Interviewer: The target is a Mur ligase domain-containing protein from Nocardioides sp.

Target sequence: MEGSDVAAGLSARPVRPPLTPFRQIVDWLAAEAPVHADGDPTTLITGISLNSTRIVPGDLYAALPGAFTHGAEFARQALASGAVAVLTDSVGATMVPTGTPVAVVDAPRPLLGSLAAKI

Starting minibinder sequence: MNAKEFLELVAEVIRIQARFLKSSRETMAGLKRIAARAEGEDPVLLELAREAQRGLKKSPHAVARALDDVLEYLIQRLQQASLEERAQ

Predicted structure:
């Protein structure tokens, strides 16, 4: 809990976040980029995390490509911690467990700001 | 700060991350090419190239993680600020 102790002590997450259906997430993404989606469109999302060790139940896990690892390598861990859906690229999609609500775009990281502003 | 300001900061951090990631990937690819040329021919060069690869992995991992932590925090601030503005 090093640098994140400060952030955790100043929690920025909404206390009572609204519930956003996965279909709505996909629709917002599709307005900005080509998207392929699979899984239950009624799944309800309350937040976004890119860190599989900081998942809050109801999160969309943003499984992003990194320099040396792909965030989707940790998708099972994120789901076990309460993530309900995954946003990733085509490489990450191959690592997401079958049946998981998943949205696939070429470049998920640039879309995170607009999604955060809407959920 | 308001939601527009947080959105601008999110965009800035994403631009910083993209620049850092591209540079790190290009440097790693270059070091791998050097190591491949040295293999079986120049064991000192091979060791130096491998040492540089290991150093690059450690340092960029820490920076990449720190940038992701900044981004995640800003995303949370943006969500909260946006919700407050919509509730007005």

Designer: All the structures and effects we discuss are computed predictions, not measurements.

Interviewer: Is predicted binding preserved in the L78→V design?

Designer: Yes, essentially preserved. L78, on the binder's fourth helix, lies against the target's G113, A116 and A117. The shorter valine loses G113 but keeps both alanines, which seems to be enough on this surface of small residues. The starting design remains the parent sequence.

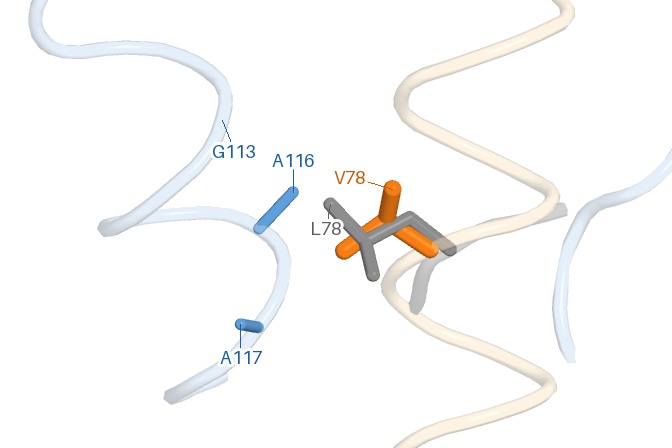
L78→V beside target G113, A116 and A117, with the old side chain gray, the new one orange and target residues blue. The close-ups each come from a single predicted structure, whose polar contacts are dashed; the text counts only contacts that most of the models share.

Interviewer: Does L71→I compromise predicted binding relative to the parent sequence?

Designer: No, it roughly matches it. Both side chains rest against the target's L50 from helix 4. They are equally large and nonpolar, so the different branching apparently matters little. We keep leucine.

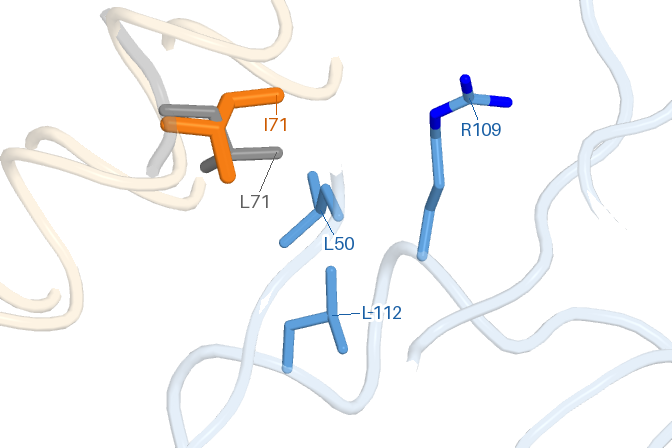
L71→I with target L50, R109 and L112.

Interviewer: Is Q79→R predicted to give a stronger binder, a weaker one or no change?

Designer: A stronger binder. Q79, on helix 4, touches the target's P14 and I119 and hydrogen-bonds to the backbone of T46. Arginine keeps that bond and P14, trading I119 for G47 and A116. Binder Q76 also gains a bond to the target's I48 backbone, though two backbone bonds elsewhere disappear. Arginine's reach and hydrogen-bond donors may outweigh the nearby positive charge of target R13. This becomes the parent sequence.

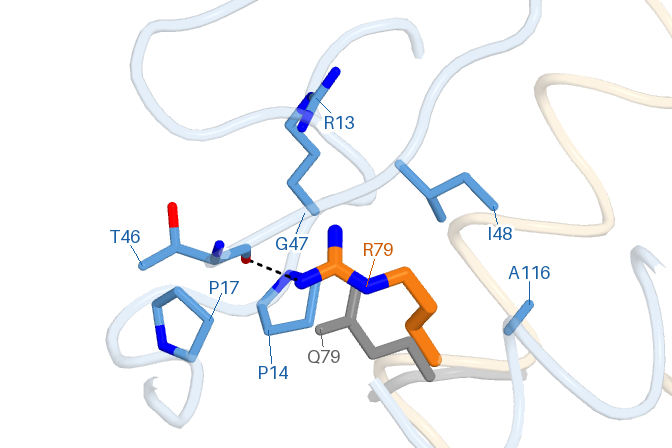
Q79→R among target R13, P14, T46, G47, I48 and A116.

Interviewer: What happens to modelled affinity with Y73→M/I75→S/R79→L?

Designer: It falls sharply, and the binder can no longer be placed reliably. In the parent sequence, Y73 touches the target's A12, I75 covers L112 and A116, and R79 bonds to the T46 backbone. Serine offers little nonpolar surface, and leucine's side chain cannot hydrogen-bond. Either could hurt, but the three mutations can't be separated, and all are dropped.

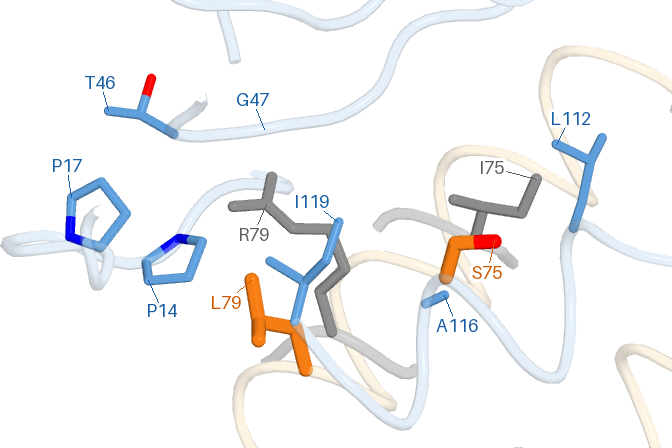
R79→L and I75→S with target P14, T46, G47, L112 and A116.

Interviewer: Does predicted binding hold up with I14→V/L71→H/L78→I?

Designer: No, it's reduced. On helix 1, valine at 14 keeps the target's P110 but loses R109. Histidine at 71 still meets L50, now with a polar ring, and isoleucine at 78 loses G113. Losing G113 was harmless with valine there, so I suspect the other two mutations more. None is kept.

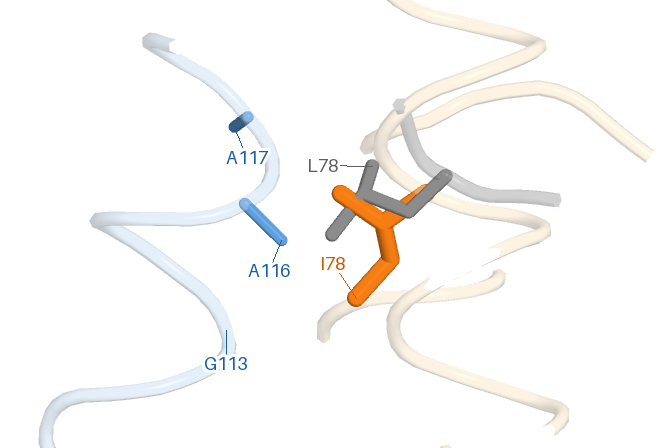
L78→I against target G113, A116 and A117.

Interviewer: Is L71→R expected to compromise binding?

Designer: Yes, severely, leaving no dependable bound arrangement. A long, positive side chain replaces the leucine that packs against the target's L50, close to target R109. This single mutation suggests that the site needs nonpolar packing and accommodates such a charge poorly. L71 stays.

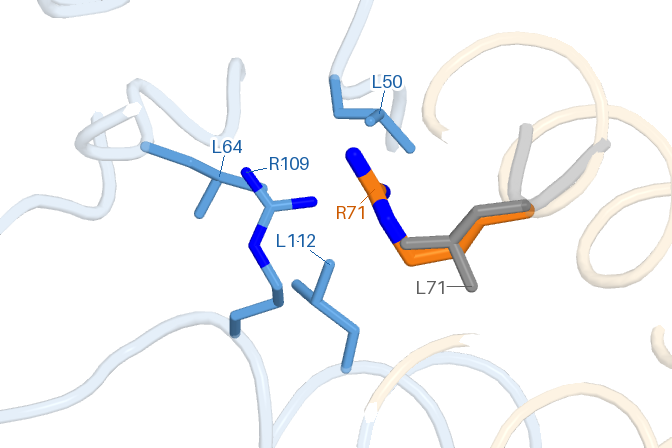
L71→R laid onto the earlier design's pose, with target L50, L64, R109 and L112.

Interviewer: Where does the prediction put G55→A: stronger, weaker or unchanged?

Designer: Stronger. Position 55 is in helix 3, and neither residue makes lasting contact with the target, so contacts don't explain it. Alanine favors a helix more than glycine does and may steady the binder's fold. The parent sequence now carries A55 along with R79.

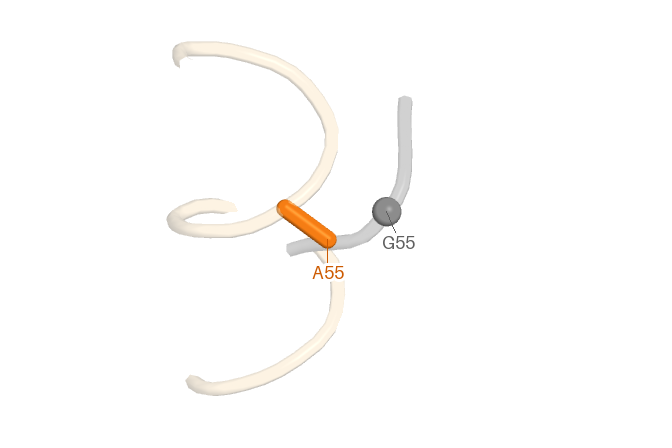
G55→A, with no target residue close enough to draw.

Interviewer: How does predicted affinity respond to D69→N?

Designer: It falls. D69, on helix 4, forms a salt bridge with the target's R54 in the starting design, though in the current parent sequence it only grazes N51. Asparagine brushes N51 and R54, while binder H61 loses its contact with target F68. A negative charge near R54 may help even without a steady salt bridge. We keep aspartate.

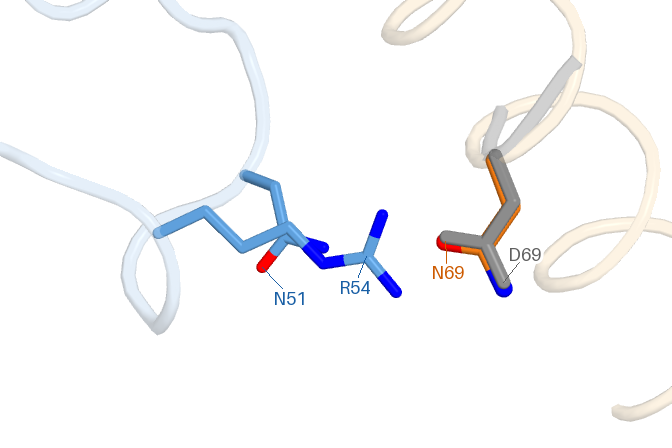
D69→N near target N51 and R54.

Interviewer: Is modelled binding preserved with L21→E/D68→R/I75→F?

Designer: No, it's greatly reduced, and no convincing complex emerges. L21, on helix 1, normally touches the target's A67, and glutamate puts a charge there. Binder D68 packs on L50 and pairs with target R109, which arginine would repel. Phenylalanine may crowd the space I75 occupies beside A116. Any of these could contribute, and the set is discarded.

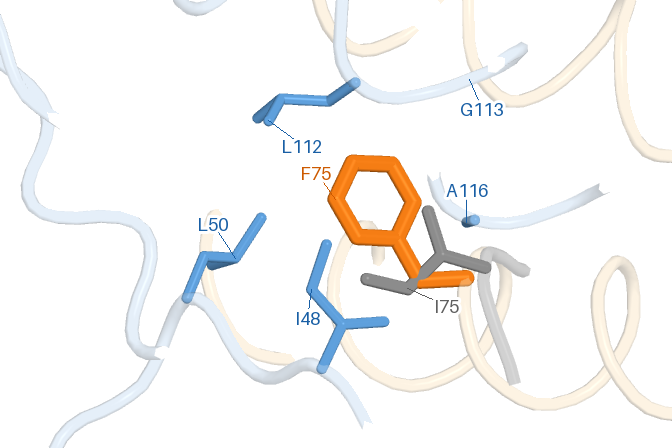
I75→F with target I48, L50, L112, G113 and A116.

Interviewer: Does R79→E compromise binding in the prediction?

Designer: Yes, it does. Glutamate might seem a natural partner for the target's R13, but it forms no salt bridge. It keeps P14 and A116 while losing G47 and the T46 backbone bond, and binder Q76 loses its bond to I48. Glutamine and arginine can both donate a hydrogen bond to a backbone carbonyl, whereas charged glutamate cannot, which probably matters more here than charge matching. R79 stays.

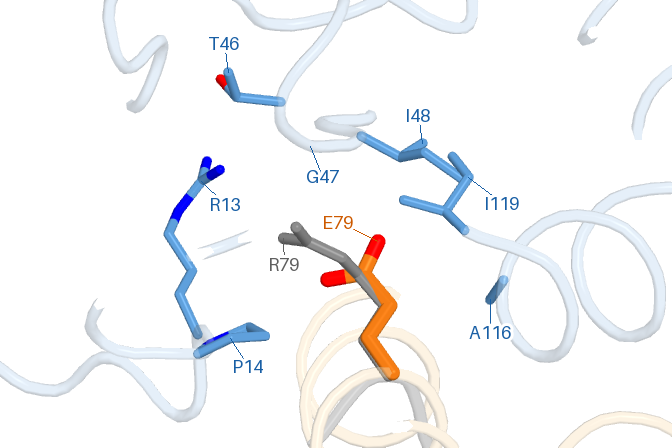
R79→E among target R13, P14, T46, G47, I48 and A116.

Interviewer: Which predicted bin does Q17→K fall into: stronger, weaker or no change?

Designer: Weaker. Q17, on helix 1, packs against the target's R109 and hydrogen-bonds to it. Lysine keeps the packing but loses the bond and brings two positive charges together, a plausible source of the penalty. Helix 4 also loses contacts with target A12 and P14. We keep glutamine.

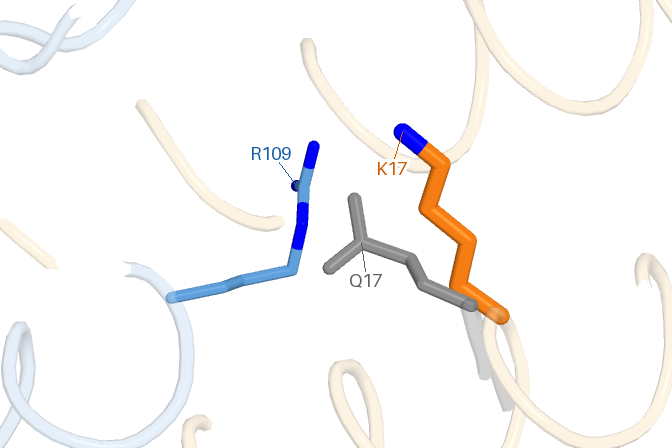
Q17→K beside target R109.

Interviewer: What happens to computed affinity when L7→K/L56→N/V63→L is introduced?

Designer: It rises, although none of the new residues holds a steady target contact. L7 gives up the target's G113, L56 was only skimming target F68, and V63 had no stable partner. Elsewhere, binder P43 and E47 meet the target's M1, with E47 also reaching V6, while I14 loses its contacts and Q17 its bond to R109. The binder seems to settle differently, but I can't credit any one mutation. All three enter the parent sequence.

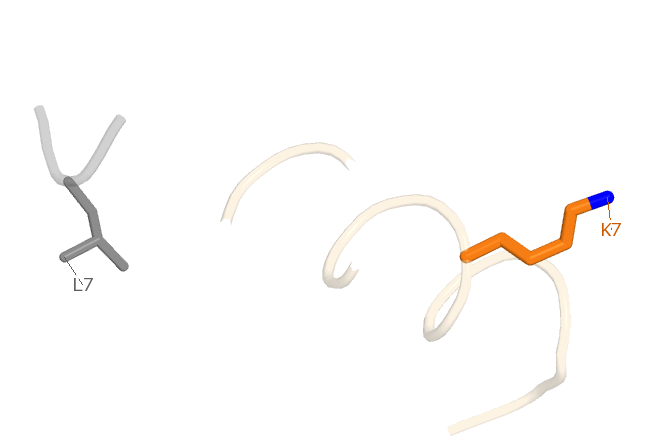
L7→K with the old binder laid onto the new pose and no target residue close enough to draw.

Interviewer: Does predicted binding survive L71→A/I75→L/R86→V?

Designer: No, it drops steeply. Alanine at 71 hardly reaches the target's L50. Valine at 86, near the end of helix 4, loses arginine's bonds to the A117 and K118 backbone. Leucine at 75 keeps L112 and A116, so the other two look likelier causes, though neither is isolated. The parent sequence stands.

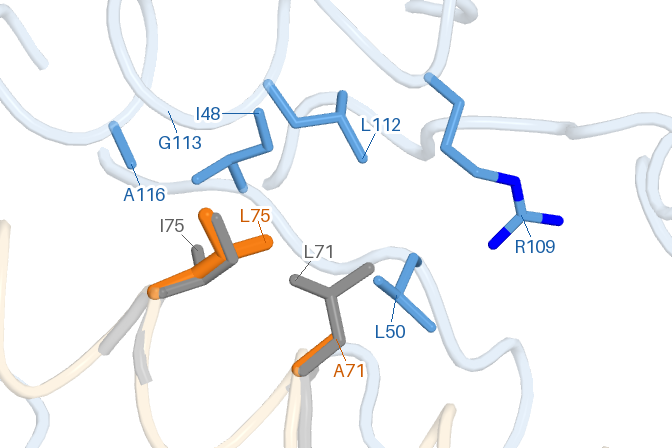
I75→L and L71→A with target I48, L50, R109, L112 and A116.

Interviewer: Does V44→L/D68→E/Y73→F compromise modelled binding?

Designer: No, it comes out about level. Position 44, on helix 3, moves from the target's G9 to A8, and position 73 moves from G9 to A8 and A12. Glutamate at 68 keeps L50 but loses the salt bridge with R109. That bridge may be dispensable, or the other mutations may compensate. We carry none forward.

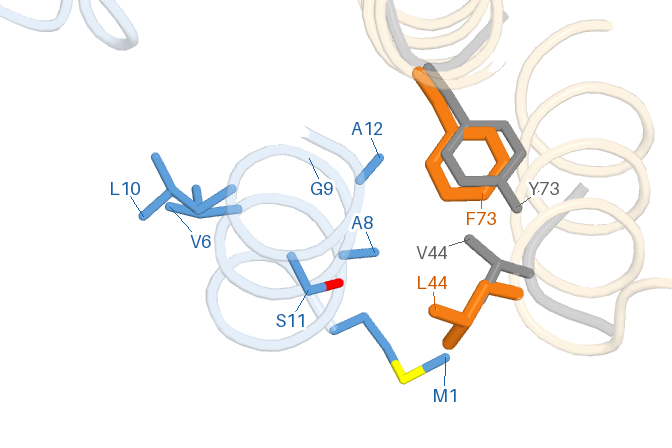
Y73→F and V44→L near target A8, G9 and A12.

Interviewer: Would the prediction class D68→F as stronger, weaker or unchanged?

Designer: Weaker. The ring packs against the target's L50 and L64, but the R109 salt bridge goes, as do several helix 3 contacts near the target's N-terminus. The glutamate design lost that bridge without apparent cost, so the trouble may be the added bulk or the removal of negative charge near R109. D68 stays.

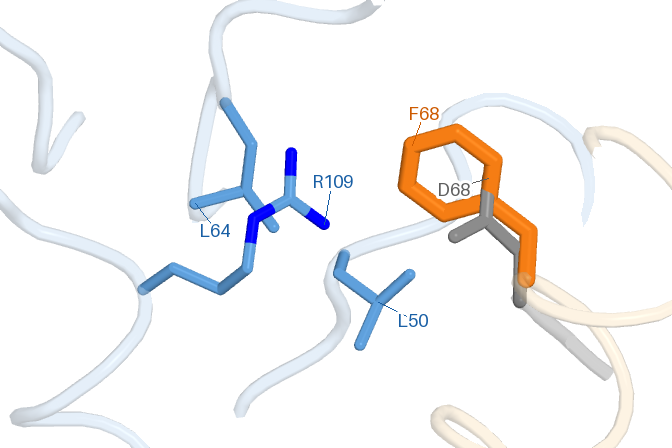
D68→F with target L50, L64 and R109.

Interviewer: What does Y73→F alone do to predicted affinity?

Designer: Affinity holds about steady. Without the hydroxyl, the ring touches the target's A12 instead of G9. Binder E72 and Q76 gain packing while E47 and L48 lose some. The hydroxyl seems to contribute little, and the parent sequence is unchanged.

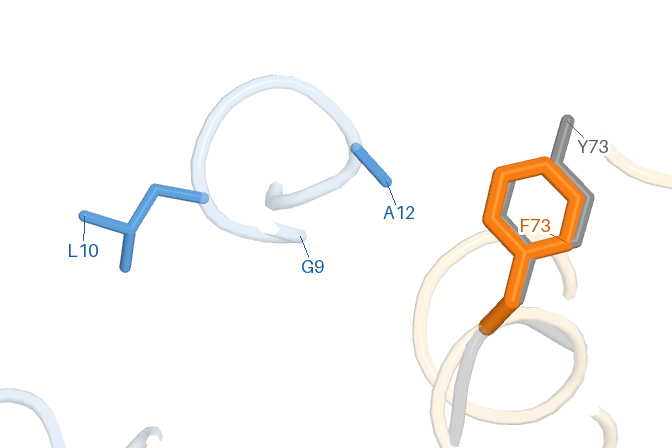
Y73→F near target G9, L10 and A12.

Interviewer: Is predicted binding preserved with R19→Q/Q53→M/Y73→M?

Designer: Preserved and greatly improved. Positions 19 and 53, on helices 1 and 3, have no lasting target contact before or after. Methionine at 73 packs against the target's L10, where tyrosine touched G9, and a flexible nonpolar chain could suit that leucine well. Helix 1 also re-engages, with K7 on target S114, I14 on R109, and Q17 bonding to R109 again. I can't credit methionine alone, and it also appeared in the much weaker design with S75 and L79. All three mutations join the parent sequence.

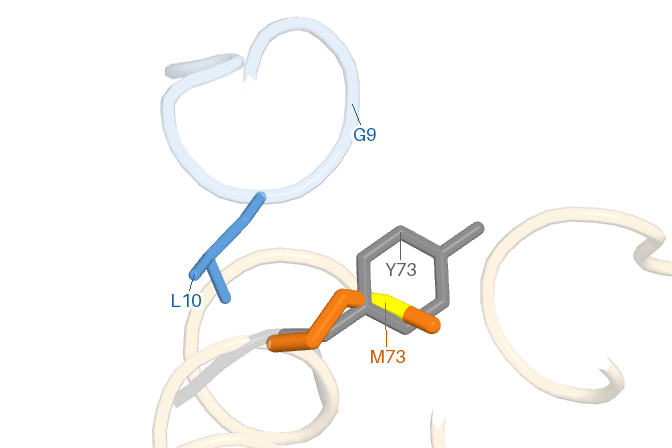
Y73→M beside target G9 and L10.

Interviewer: Is L21→V/E72→T/M73→V expected to compromise binding?

Designer: Yes, heavily. E72, on helix 4, packs against the target's S49 and L50 and hydrogen-bonds to S49 and the L50 backbone. The shorter threonine loses all of that and touches L10 instead. Valine at 73 keeps L10, valine at 21 loses faint contacts with target A67 and F68, and helix 1's regained contacts vanish. Losing E72's bonds is my leading explanation, though it isn't tested alone. None is kept.

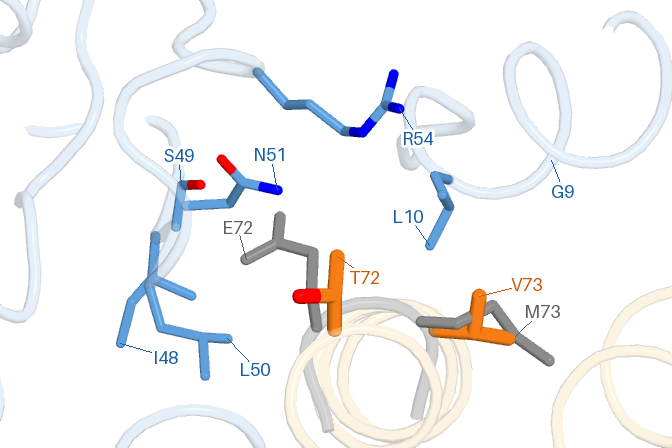
E72→T and M73→V with target L10, S49, L50 and N51.

Interviewer: Which design comes out best overall?

Designer: The one carrying L7→K/R19→Q/Q53→M/G55→A/L56→N/V63→L/Y73→M/Q79→R. It is predicted to bind far better than the starting design, with a confidently modelled interface.

Its sequence is: MNAKEFKELVAEVIRIQAQFLKSSRETMAGLKRIAARAEGEDPVLLELAREAMRANKKSPHALARALDDVLEMLIQRLRQASLEERAQ

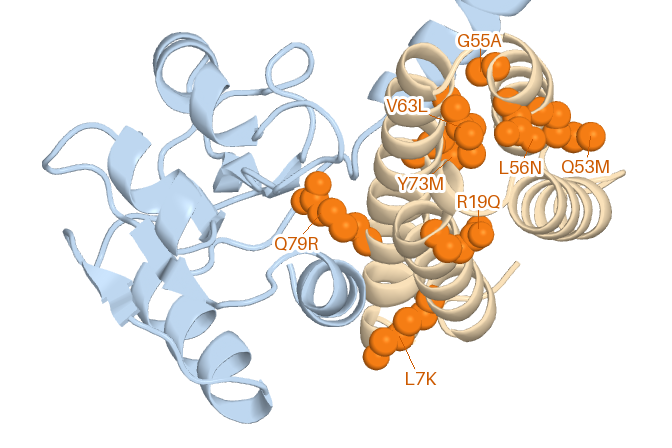
The final complex, with the target pale blue, the binder pale orange and side chains that differ from the start as orange spheres.

Interviewer: What does this target want from a binder?

Designer: The predictions favor an interface carried mainly by helix 4. Its nonpolar center has leucine or isoleucine at 71 against the target's L50, I75 against L112 and A116, and leucine or valine at 78 over A116 and A117. M73 on target L10 belongs to the best combination.

Around that center, they favor polar side chains long enough to reach the target's backbone: E72 to L50, Q76 to I48, R79 to T46, and R86 to A117 and K118. They also favor acidic residues at binder positions 68 and 69, near target R109 and R54, and a neutral hydrogen-bonding glutamine at 17. Away from the interface, alanine beats glycine at 55.

They argue against positive charge near target R109, glutamate at 79, and an aromatic ring at 68. Shortening the side chains at 71, 72, 75 or 86 also looks risky, though that evidence comes only from combined mutations.